User: The target is the ribonuclease P protein component from Euzebyales, possibly one domain of it.
Target sequence: MLPSRLHRSSDIRAVLTGRNVVHGGDVVVHATGRARRAGGAGTGTGRDATRVAVVAGRKVGGAVQRNRAKRRLRAALAGGTLPPGLDVVVVARRGVLTADFTSLRTELAGLVRRAASRIPIAS
Starting binder sequence: QPLEITVEFEAKDLEEVMELGYRIYDAARERYGPDVYVDVDYRPAADGKGYILTATVKRAEAEEEQ

Predicted complex (target, then binder):
């Protein structure tokens, strides 16, 4: 099952400038709780779905390597279950290109769960 | 076996916060093995110029029930 995508640059920037960052061997995970209206109760279930953006920069390599890293990360995300209610940016490290795929999927799921556990949950 | 080591660094911008995070992770992995994570938190520096990065090195097993 594919996670929803995080598309807007302002939303991606908000996640990247947040304080919640977890570094792993193959990826770095930024996560933030998606803003909820004060006192509001959402009636749509789509607001609770976690949205994900995948980023690969120069540390990964050239354009071919960056595209391959993004494909590997999207495939790894498709195989997992994510905590709800987050905006997540997954930043590829060089190791994404060579990591065992099953290990990458496990690592990524663990890092996202780790990042989620550091977000205060307000009612 | 629990692992929790916290260090602080000054960073001039968010790019340097990220770069320090990479370096801290690489050093931690080299010393403690591949089952480590580095939690990064940061706050504006008191003088309003840059950030104070707090990095906590942890082992994945310390976060899960066995």
């Amino acid at each position: 099952m594919l996670p929803s995508r995080l598309h807007r640059s302002s939303d991606i920037r908000a996640v990247l400038t947040g304080r919640n960052v977890v570094h792993g061997g193959d990826v770095v995970v930024h996560a933030t709780g998606r803003a909820r209206r004060a006192g509001g109760a959402g009636t749509g279930t789509g607001r609770d779905a976690t949205r994900v953006a995948v980023v690969a920069g120069r540390k990964v390599g050239g354009a071919v390597q960056r595209n391959r890293a993004k494909r590997r990360l999207r495939a790894a995300l498709a195989g997992g279950t994510l905590p709800p209610g987050l905006d997540v940016v997954v930043v590829a490290r060089r190791g994404v290109l060579t990591a065992d795929f099953t290990s990458l999927r496990t690592e990524l799921a663990g890092l996202v769960r780790r990042a989620a556990s550091r977000i205060p949950i307000a009612s | 076996q629990p692992l929790e080591i916290t260090v602080e660094f000054e960073a001039k911008d968010l790019e340097e916060v990220m770069e320090l995070g990479y370096r801290i992770y690489d050093a931690a992995r080299e010393r403690y093995g591949p089952d480590v994570y580095v939690d990064v938190d940061y706050r504006p520096a008191a003088d309003g110029k840059g950030y104070i990065l707090t990095a906590t090195v942890k082992r994945a097993e310390a976060e899960e029930e066995q």
Every structure and outcome here is a prediction model's reading of the interface, not a laboratory measurement. Step 1 is p.Tyr25His, in the binder's first helix. How does it fare?

Model: It is a predicted loss, so the starting design remains the incumbent. Tyr25 packs on the target's His23, Gly24 and Gly25, and its side chain hydrogen-bonds to the backbone of Gly25. With His25 the model no longer places the binder confidently. Histidine is smaller than tyrosine, so it may cover this patch less well.

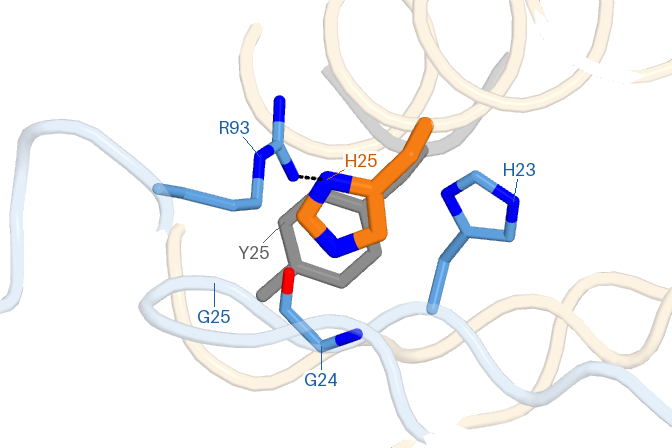
Close-up of p.Tyr25His near target residues His23, Gly24, Gly25 and Arg93, with the old side chain gray, the new one orange and the target blue. Only one of the repeated predictions is pictured each time, with dashes for its possible hydrogen bonds; a bond that most other predictions lack is treated as absent in the text.

User: Step 2 is p.Gly21Met/p.Arg29Lys, again in helix 1. What does the pair do?

Model: The model predicts a large loss, and neither mutation is kept. Gly21 sits close to the target's His23 with hardly any contact, and Arg29 is equally marginal beside Gly25. The mutated binder has no reliable placement. Methionine is far bulkier than glycine and might crowd the helix against the target, but the pair doesn't show which mutation does the harm.

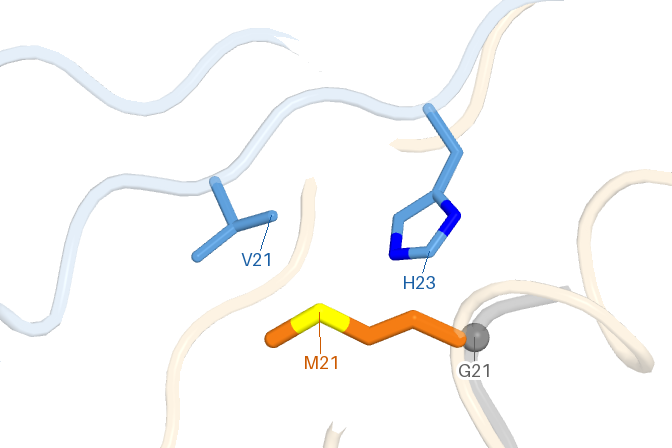
p.Gly21Met laid onto the earlier design's pose, near target residues Val21 and His23.

User: Step 3 moves to the strands: p.Tyr42Phe in strand 2 and p.Lys58Pro in strand 3, written p.Tyr42Phe/p.Lys58Pro. Does the incumbent change?

Model: No, this is a predicted loss. Tyr42 packs on the target's Gly18 and Arg19, and its side chain hydrogen-bonds to the backbone of Thr17 and Gly18. Lys58 lies against Arg114, a neighbor of like charge. Confidence in the pose disappears with both mutations present. Phenylalanine lacks the hydroxyl needed for tyrosine's hydrogen bonds, which may matter, though Pro58 could equally be to blame.

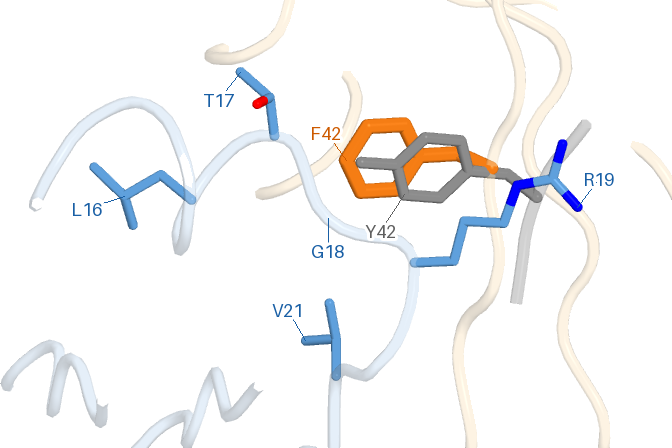
Close-up of p.Tyr42Phe near target residues Thr17, Gly18 and Arg19.

User: In step 4, strand 2 carries p.Tyr37Leu alone. What is the result?

Model: A predicted loss, and Tyr37 stays. In the incumbent it packs on the target's Val22 and Leu111; with Leu37 the model has no dependable pose. Leucine is also greasy, so hydrophobicity alone seems not to be enough. The likelier need is tyrosine's larger aromatic surface.

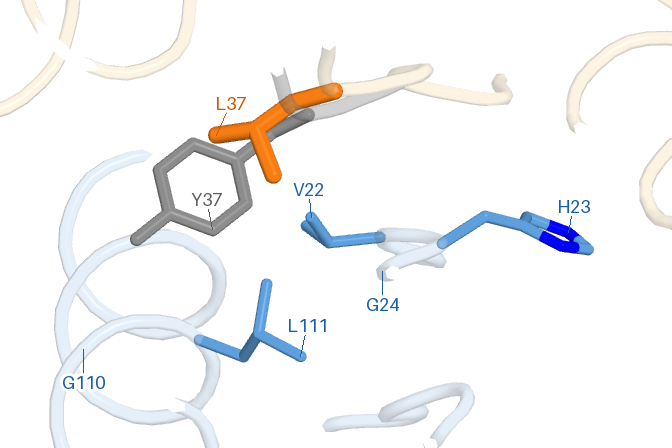
Close-up of p.Tyr37Leu near target residues Val22 and Leu111.

User: Step 5 returns to helix 1 with a single mutation, p.Gly21Arg. How does that compare?

Model: Badly: a large predicted loss. Gly21 makes almost no contact of its own near the target's His23, yet Arg21 leaves the binder without a trustworthy placement. Since this mutation acts alone, the loss belongs to position 21. The probable reason is size, with a long side chain put where glycine takes up almost no room.

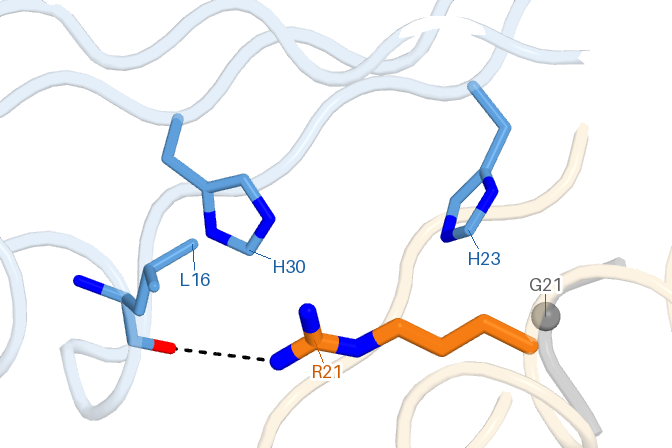
Close-up of p.Gly21Arg near target residues His23 and His30.

User: Step 6 is p.Tyr22Gln, one position along the same helix. What happens there?

Model: Another large loss is predicted, and the incumbent holds. Tyr22 packs on four target residues: His23, Val28, Lys59 and Arg93. Gln22 gives no confident interface. Glutamine is polar and has no ring, so it probably cannot replace the broad aromatic surface that this mixed patch rests on.

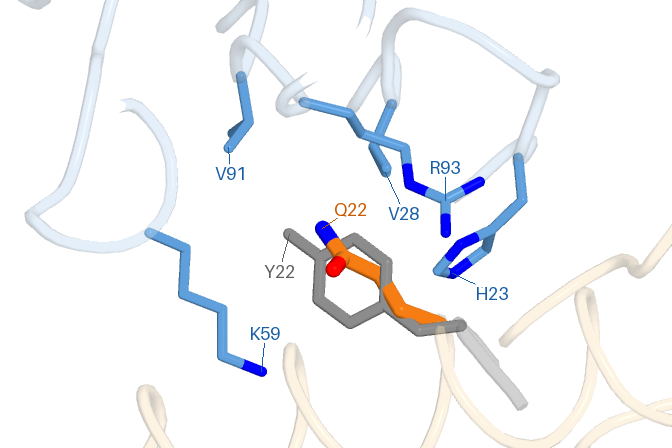
Close-up of p.Tyr22Gln near target residues His23, Val28, Lys59 and Arg93.

User: Step 7 tries p.Tyr42Asn in strand 2. Better or worse?

Model: Neither: the prediction is roughly level, so Tyr42 is retained. Asn42 still hydrogen-bonds through its side chain to the backbone of the target's Gly18, but the bond to Thr17 and the packing on Gly18 and Arg19 are gone. The binder's Arg43 also comes near Arg19, a like charge. Asparagine is smaller but polar, and the hydrogen bond it keeps may offset some of the lost packing.

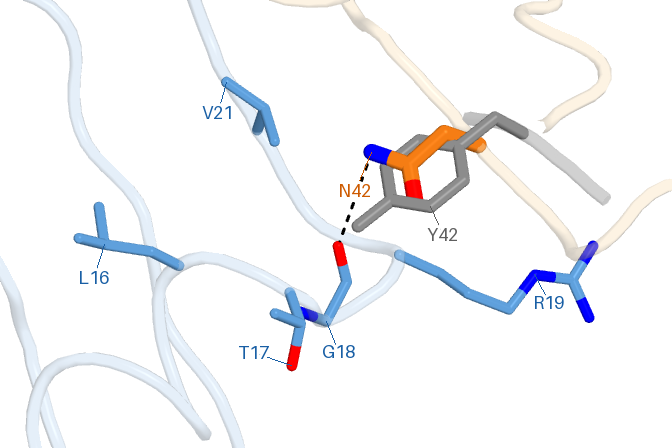
Close-up of p.Tyr42Asn near target residues Thr17, Gly18 and Arg19.

User: Step 8 pairs two helix 1 mutations, p.Met18Gln/p.Tyr25His. Where does that land?

Model: Far behind the incumbent, a large predicted loss. Met18 packs on the target's Val28 and His30, while Tyr25 covers His23, Gly24 and Gly25. Neither set of contacts survives in a confident pose. p.Tyr25His alone cost less, which hints that Gln18 adds harm, perhaps because a polar side chain suits Val28 poorly. Met18 isn't tested by itself, so that stays tentative.

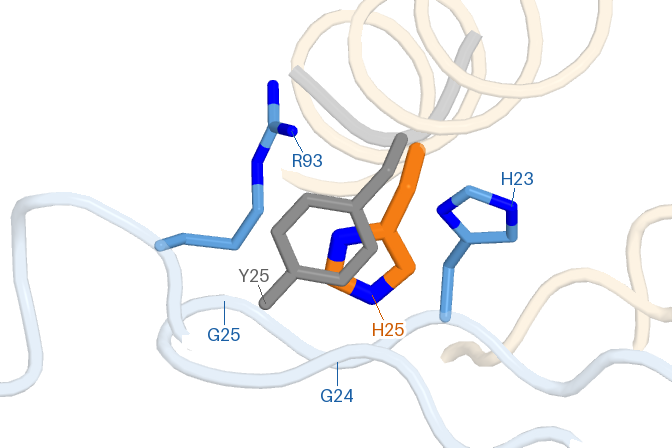
Close-up of p.Tyr25His from the paired mutation, near target residues His23, Gly24, Gly25 and Arg93.

User: For step 9, position 42 becomes histidine, p.Tyr42His. What does the model say?

Model: It predicts a large gain, and His42 enters the incumbent. Tyr42's side-chain bonds to the backbone of the target's Thr17 and Gly18 disappear. His42 instead packs on Arg19 and hydrogen-bonds to it through its own backbone. Elsewhere, the binder's Tyr25 gains packing on Arg93, but Tyr22 loses its packing there, Asp39 loses its salt bridge with Arg118, and Val40 no longer packs on Val21. The contacts don't explain so large a gain.

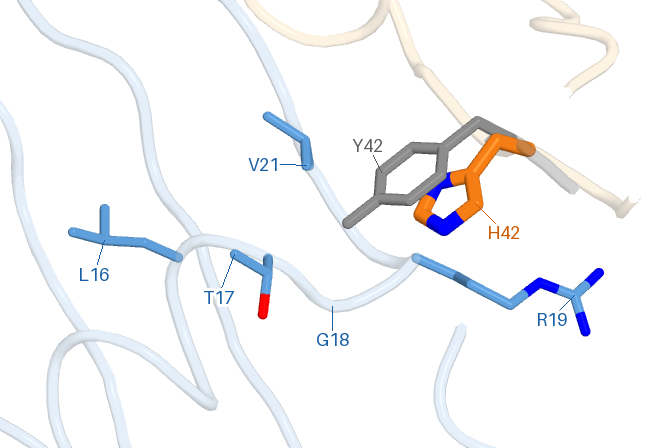
Close-up of p.Tyr42His near target residues Thr17, Gly18 and Arg19.

User: With His42 in place, step 10 is p.Asp39Leu/p.Val40Ala, both in strand 2. Does the incumbent move?

Model: Yes, it's a predicted gain, and both mutations are carried forward. Asp39 was packing on the target's Arg118; Leu39 does so too and adds Val22, a hydrophobic neighbor that suits leucine. Ala40 keeps the backbone hydrogen bonds to Val21 and Arg118 and now packs on Val21. In helix 1, Met18 picks up Val21 and His30, and Tyr22 regains Arg93. The credit can't be divided between the two mutations.

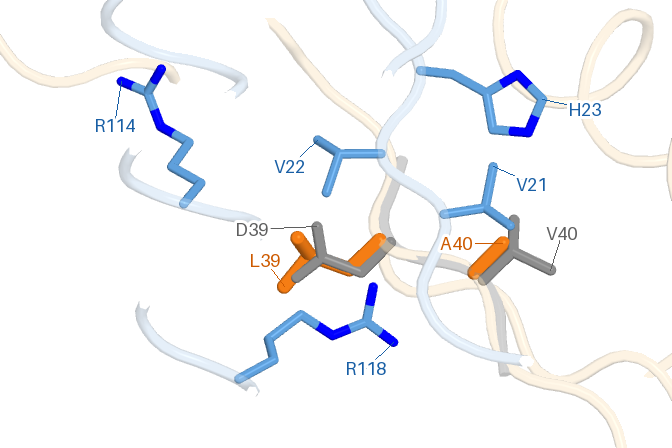
Close-up of p.Asp39Leu/p.Val40Ala near target residues Val21, Val22 and Arg118.

User: Step 11 is p.Asp41Gln, also in strand 2. What follows?

Model: A predicted loss, so Asp41 stays. It packs on the target's Arg19 and forms a salt bridge with it. Gln41 turns to Asn20 and Arg118, hydrogen-bonding to both and packing on the latter. His42 gains a backbone-to-backbone bond with Arg19, but Val38 stops packing on His23 and Ala40 loses its backbone bond to Arg118. Neutral glutamine cannot form a salt bridge with Arg19, and the new hydrogen bonds apparently don't make up for that.

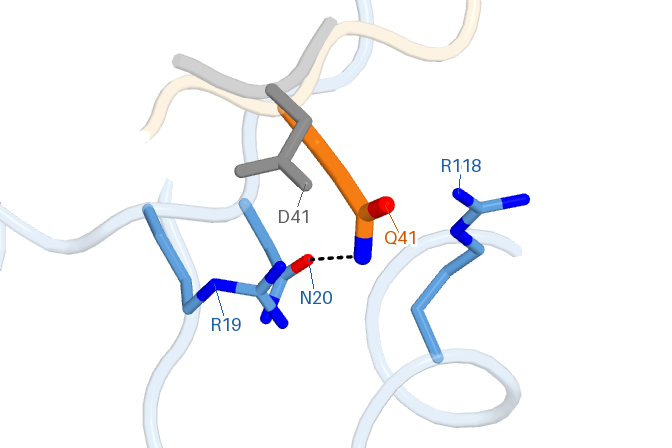
Close-up of p.Asp41Gln near target residues Arg19, Asn20 and Arg118.

User: Step 12 is p.Val36Ile/p.Glu63Asp, one in strand 2 and one in a loop. Any change?

Model: Essentially none is predicted, and neither mutation is adopted. Position 36 has no steady contact with the target, whether valine or isoleucine. Glu63 only grazes the target's Arg114 in this incumbent, whereas Asp63 forms a salt bridge with it. Opposite charges suit each other, but this extra pairing brings no visible benefit.

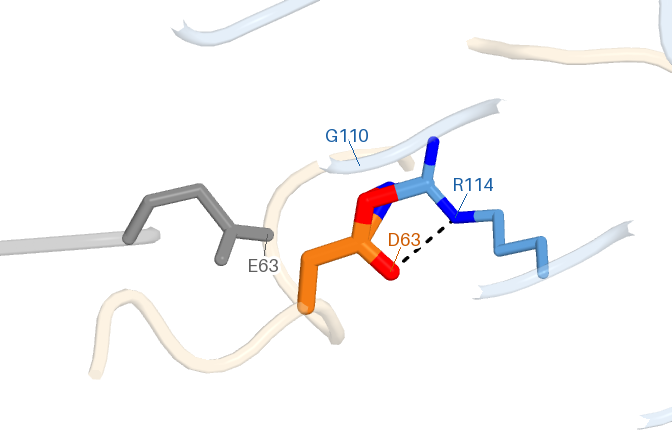
p.Glu63Asp near target residues Gly110 and Arg114, with the old binder laid onto the new pose.

User: Step 13 goes back to helix 1 with p.Gly21Leu/p.Tyr25Gln. How does it rank?

Model: It brings a large predicted loss. The slim Gly21 gives way to a bulkier side chain beside the target's His23, and Tyr25 gives up its ring over His23, Gly24 and Gly25. No confident pose remains. Crowding at 21 is a plausible cause, given the result with arginine alone, but Gln25 may contribute.

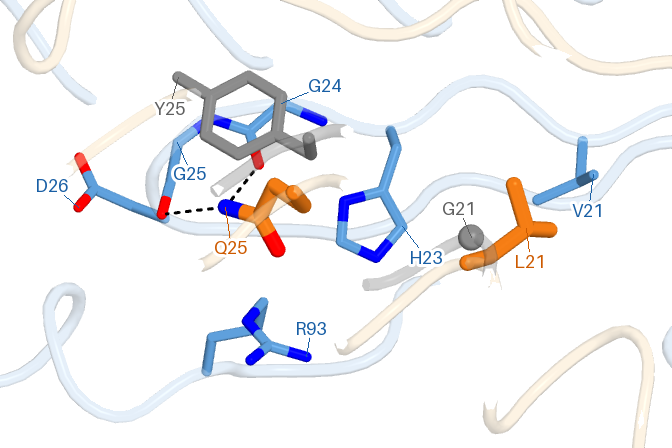
Close-up of p.Gly21Leu/p.Tyr25Gln near target residues His23, Gly24, Gly25 and Arg93.

User: Step 14 is p.Tyr25His/p.Glu63Asp, so His25 now meets the updated incumbent. Does it behave as before?

Model: No. This time the prediction is about even, though the incumbent keeps Tyr25 and Glu63. His25 packs on the target's His23 and Gly24 and hydrogen-bonds to Arg93, giving up Gly25. Asp63 again forms a salt bridge with Arg114. Histidine is still aromatic and polar, so it may partly stand in for tyrosine here; whether the updated strand or Asp63 makes it tolerable is unresolved.

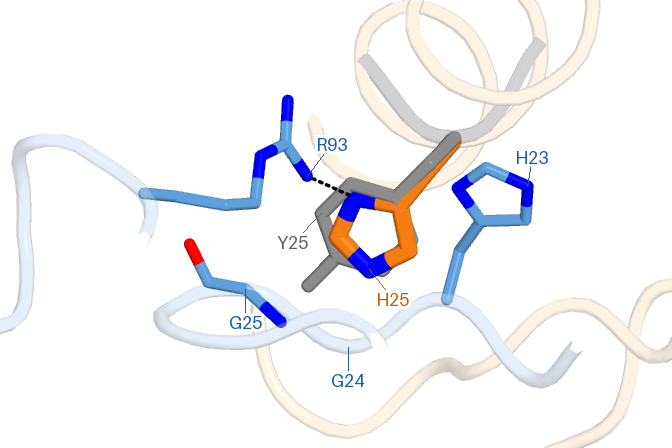
Close-up of p.Tyr25His near target residues His23, Gly24, Gly25 and Arg93.

User: Step 15 changes two tyrosines, p.Tyr22Ala/p.Tyr37Glu. What is the effect?

Model: The pair suffers a large predicted loss. Tyr22 packs on the target's His23, Val28, Lys59 and Arg93; Tyr37 now packs on Leu111 and Arg114 and hydrogen-bonds to Arg114. Without both rings, the pose is no longer credible. Loss of aromatic surface fits the earlier single mutations at each position, though the shares can't be separated here.

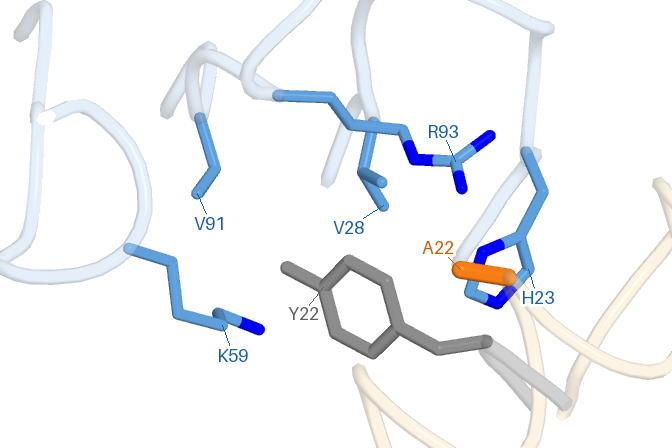
Close-up of p.Tyr22Ala near target residues His23, Val28, Lys59 and Arg93.

User: Step 16 is p.Val38Ile/p.Glu63Gln. Where does this one come out?

Model: Level with the incumbent, by prediction, so neither mutation is taken. Ile38 keeps both the backbone pairing with the target's His23 and the packing on it, as expected for a similar hydrophobic side chain. Gln63 has no steady contact with the target, and Tyr22 loses its packing on His23.

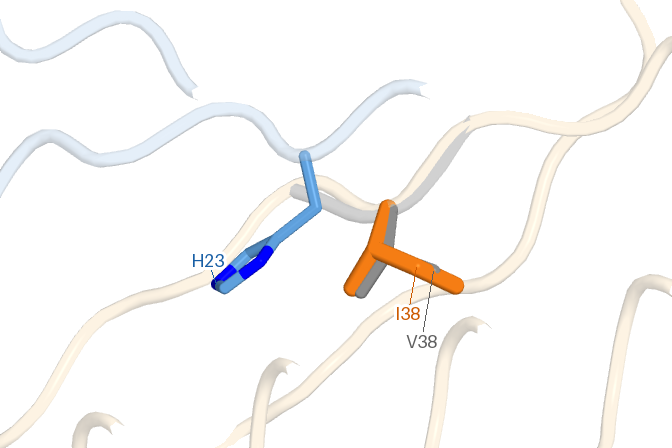
Close-up of p.Val38Ile near target residue His23.

User: Which design stands at the end, and what does this target want from a binder?

Model: The overall best is the starting design with p.Asp39Leu/p.Val40Ala/p.Tyr42His, predicted to be far better than the start.
Final binder sequence: QPLEITVEFEAKDLEEVMELGYRIYDAARERYGPDVYVLADHRPAADGKGYILTATVKRAEAEEEQ

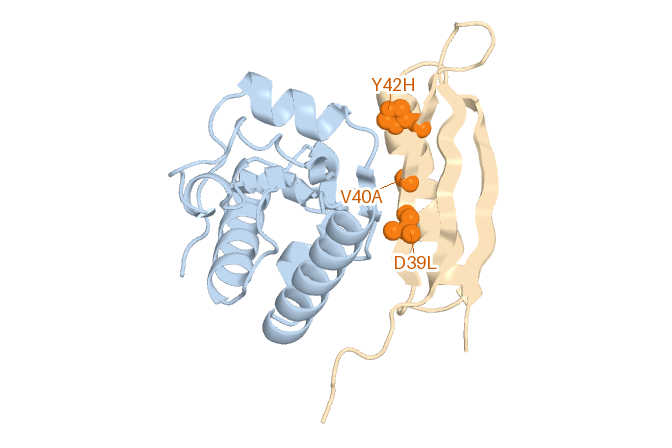
The whole final complex, with the target pale blue, the binder pale orange and the changed side chains as orange spheres.

The predictions favor a helix that lays aromatic side chains on the target and a strand that pairs with its edge. In the helix, Tyr22 looks hardest to replace, and position 21 should stay as small as glycine. Position 25 favors tyrosine, with histidine tolerated only in the later design, alongside Asp63. Met18 appears to want a hydrophobic side chain, on the evidence of one paired mutation. Glu19 and Asp26 form salt bridges with the target's Lys59 and Arg93; they are never varied, but keeping their negative charge is sensible.

In strand 2, position 37 favors an aromatic ring and 38 a hydrophobic side chain beside His23. Leu39 and Ala40 are favored as a pair, Asp41 suits the positive charge of Arg19, and histidine is the best choice seen at 42. Position 63 matters little.

What to avoid is bulk at 21, loss of the rings at 22 and 37, and loss of the negative charge at 41. An added salt bridge at the edge, as at 63, is no assurance of a better predicted binder.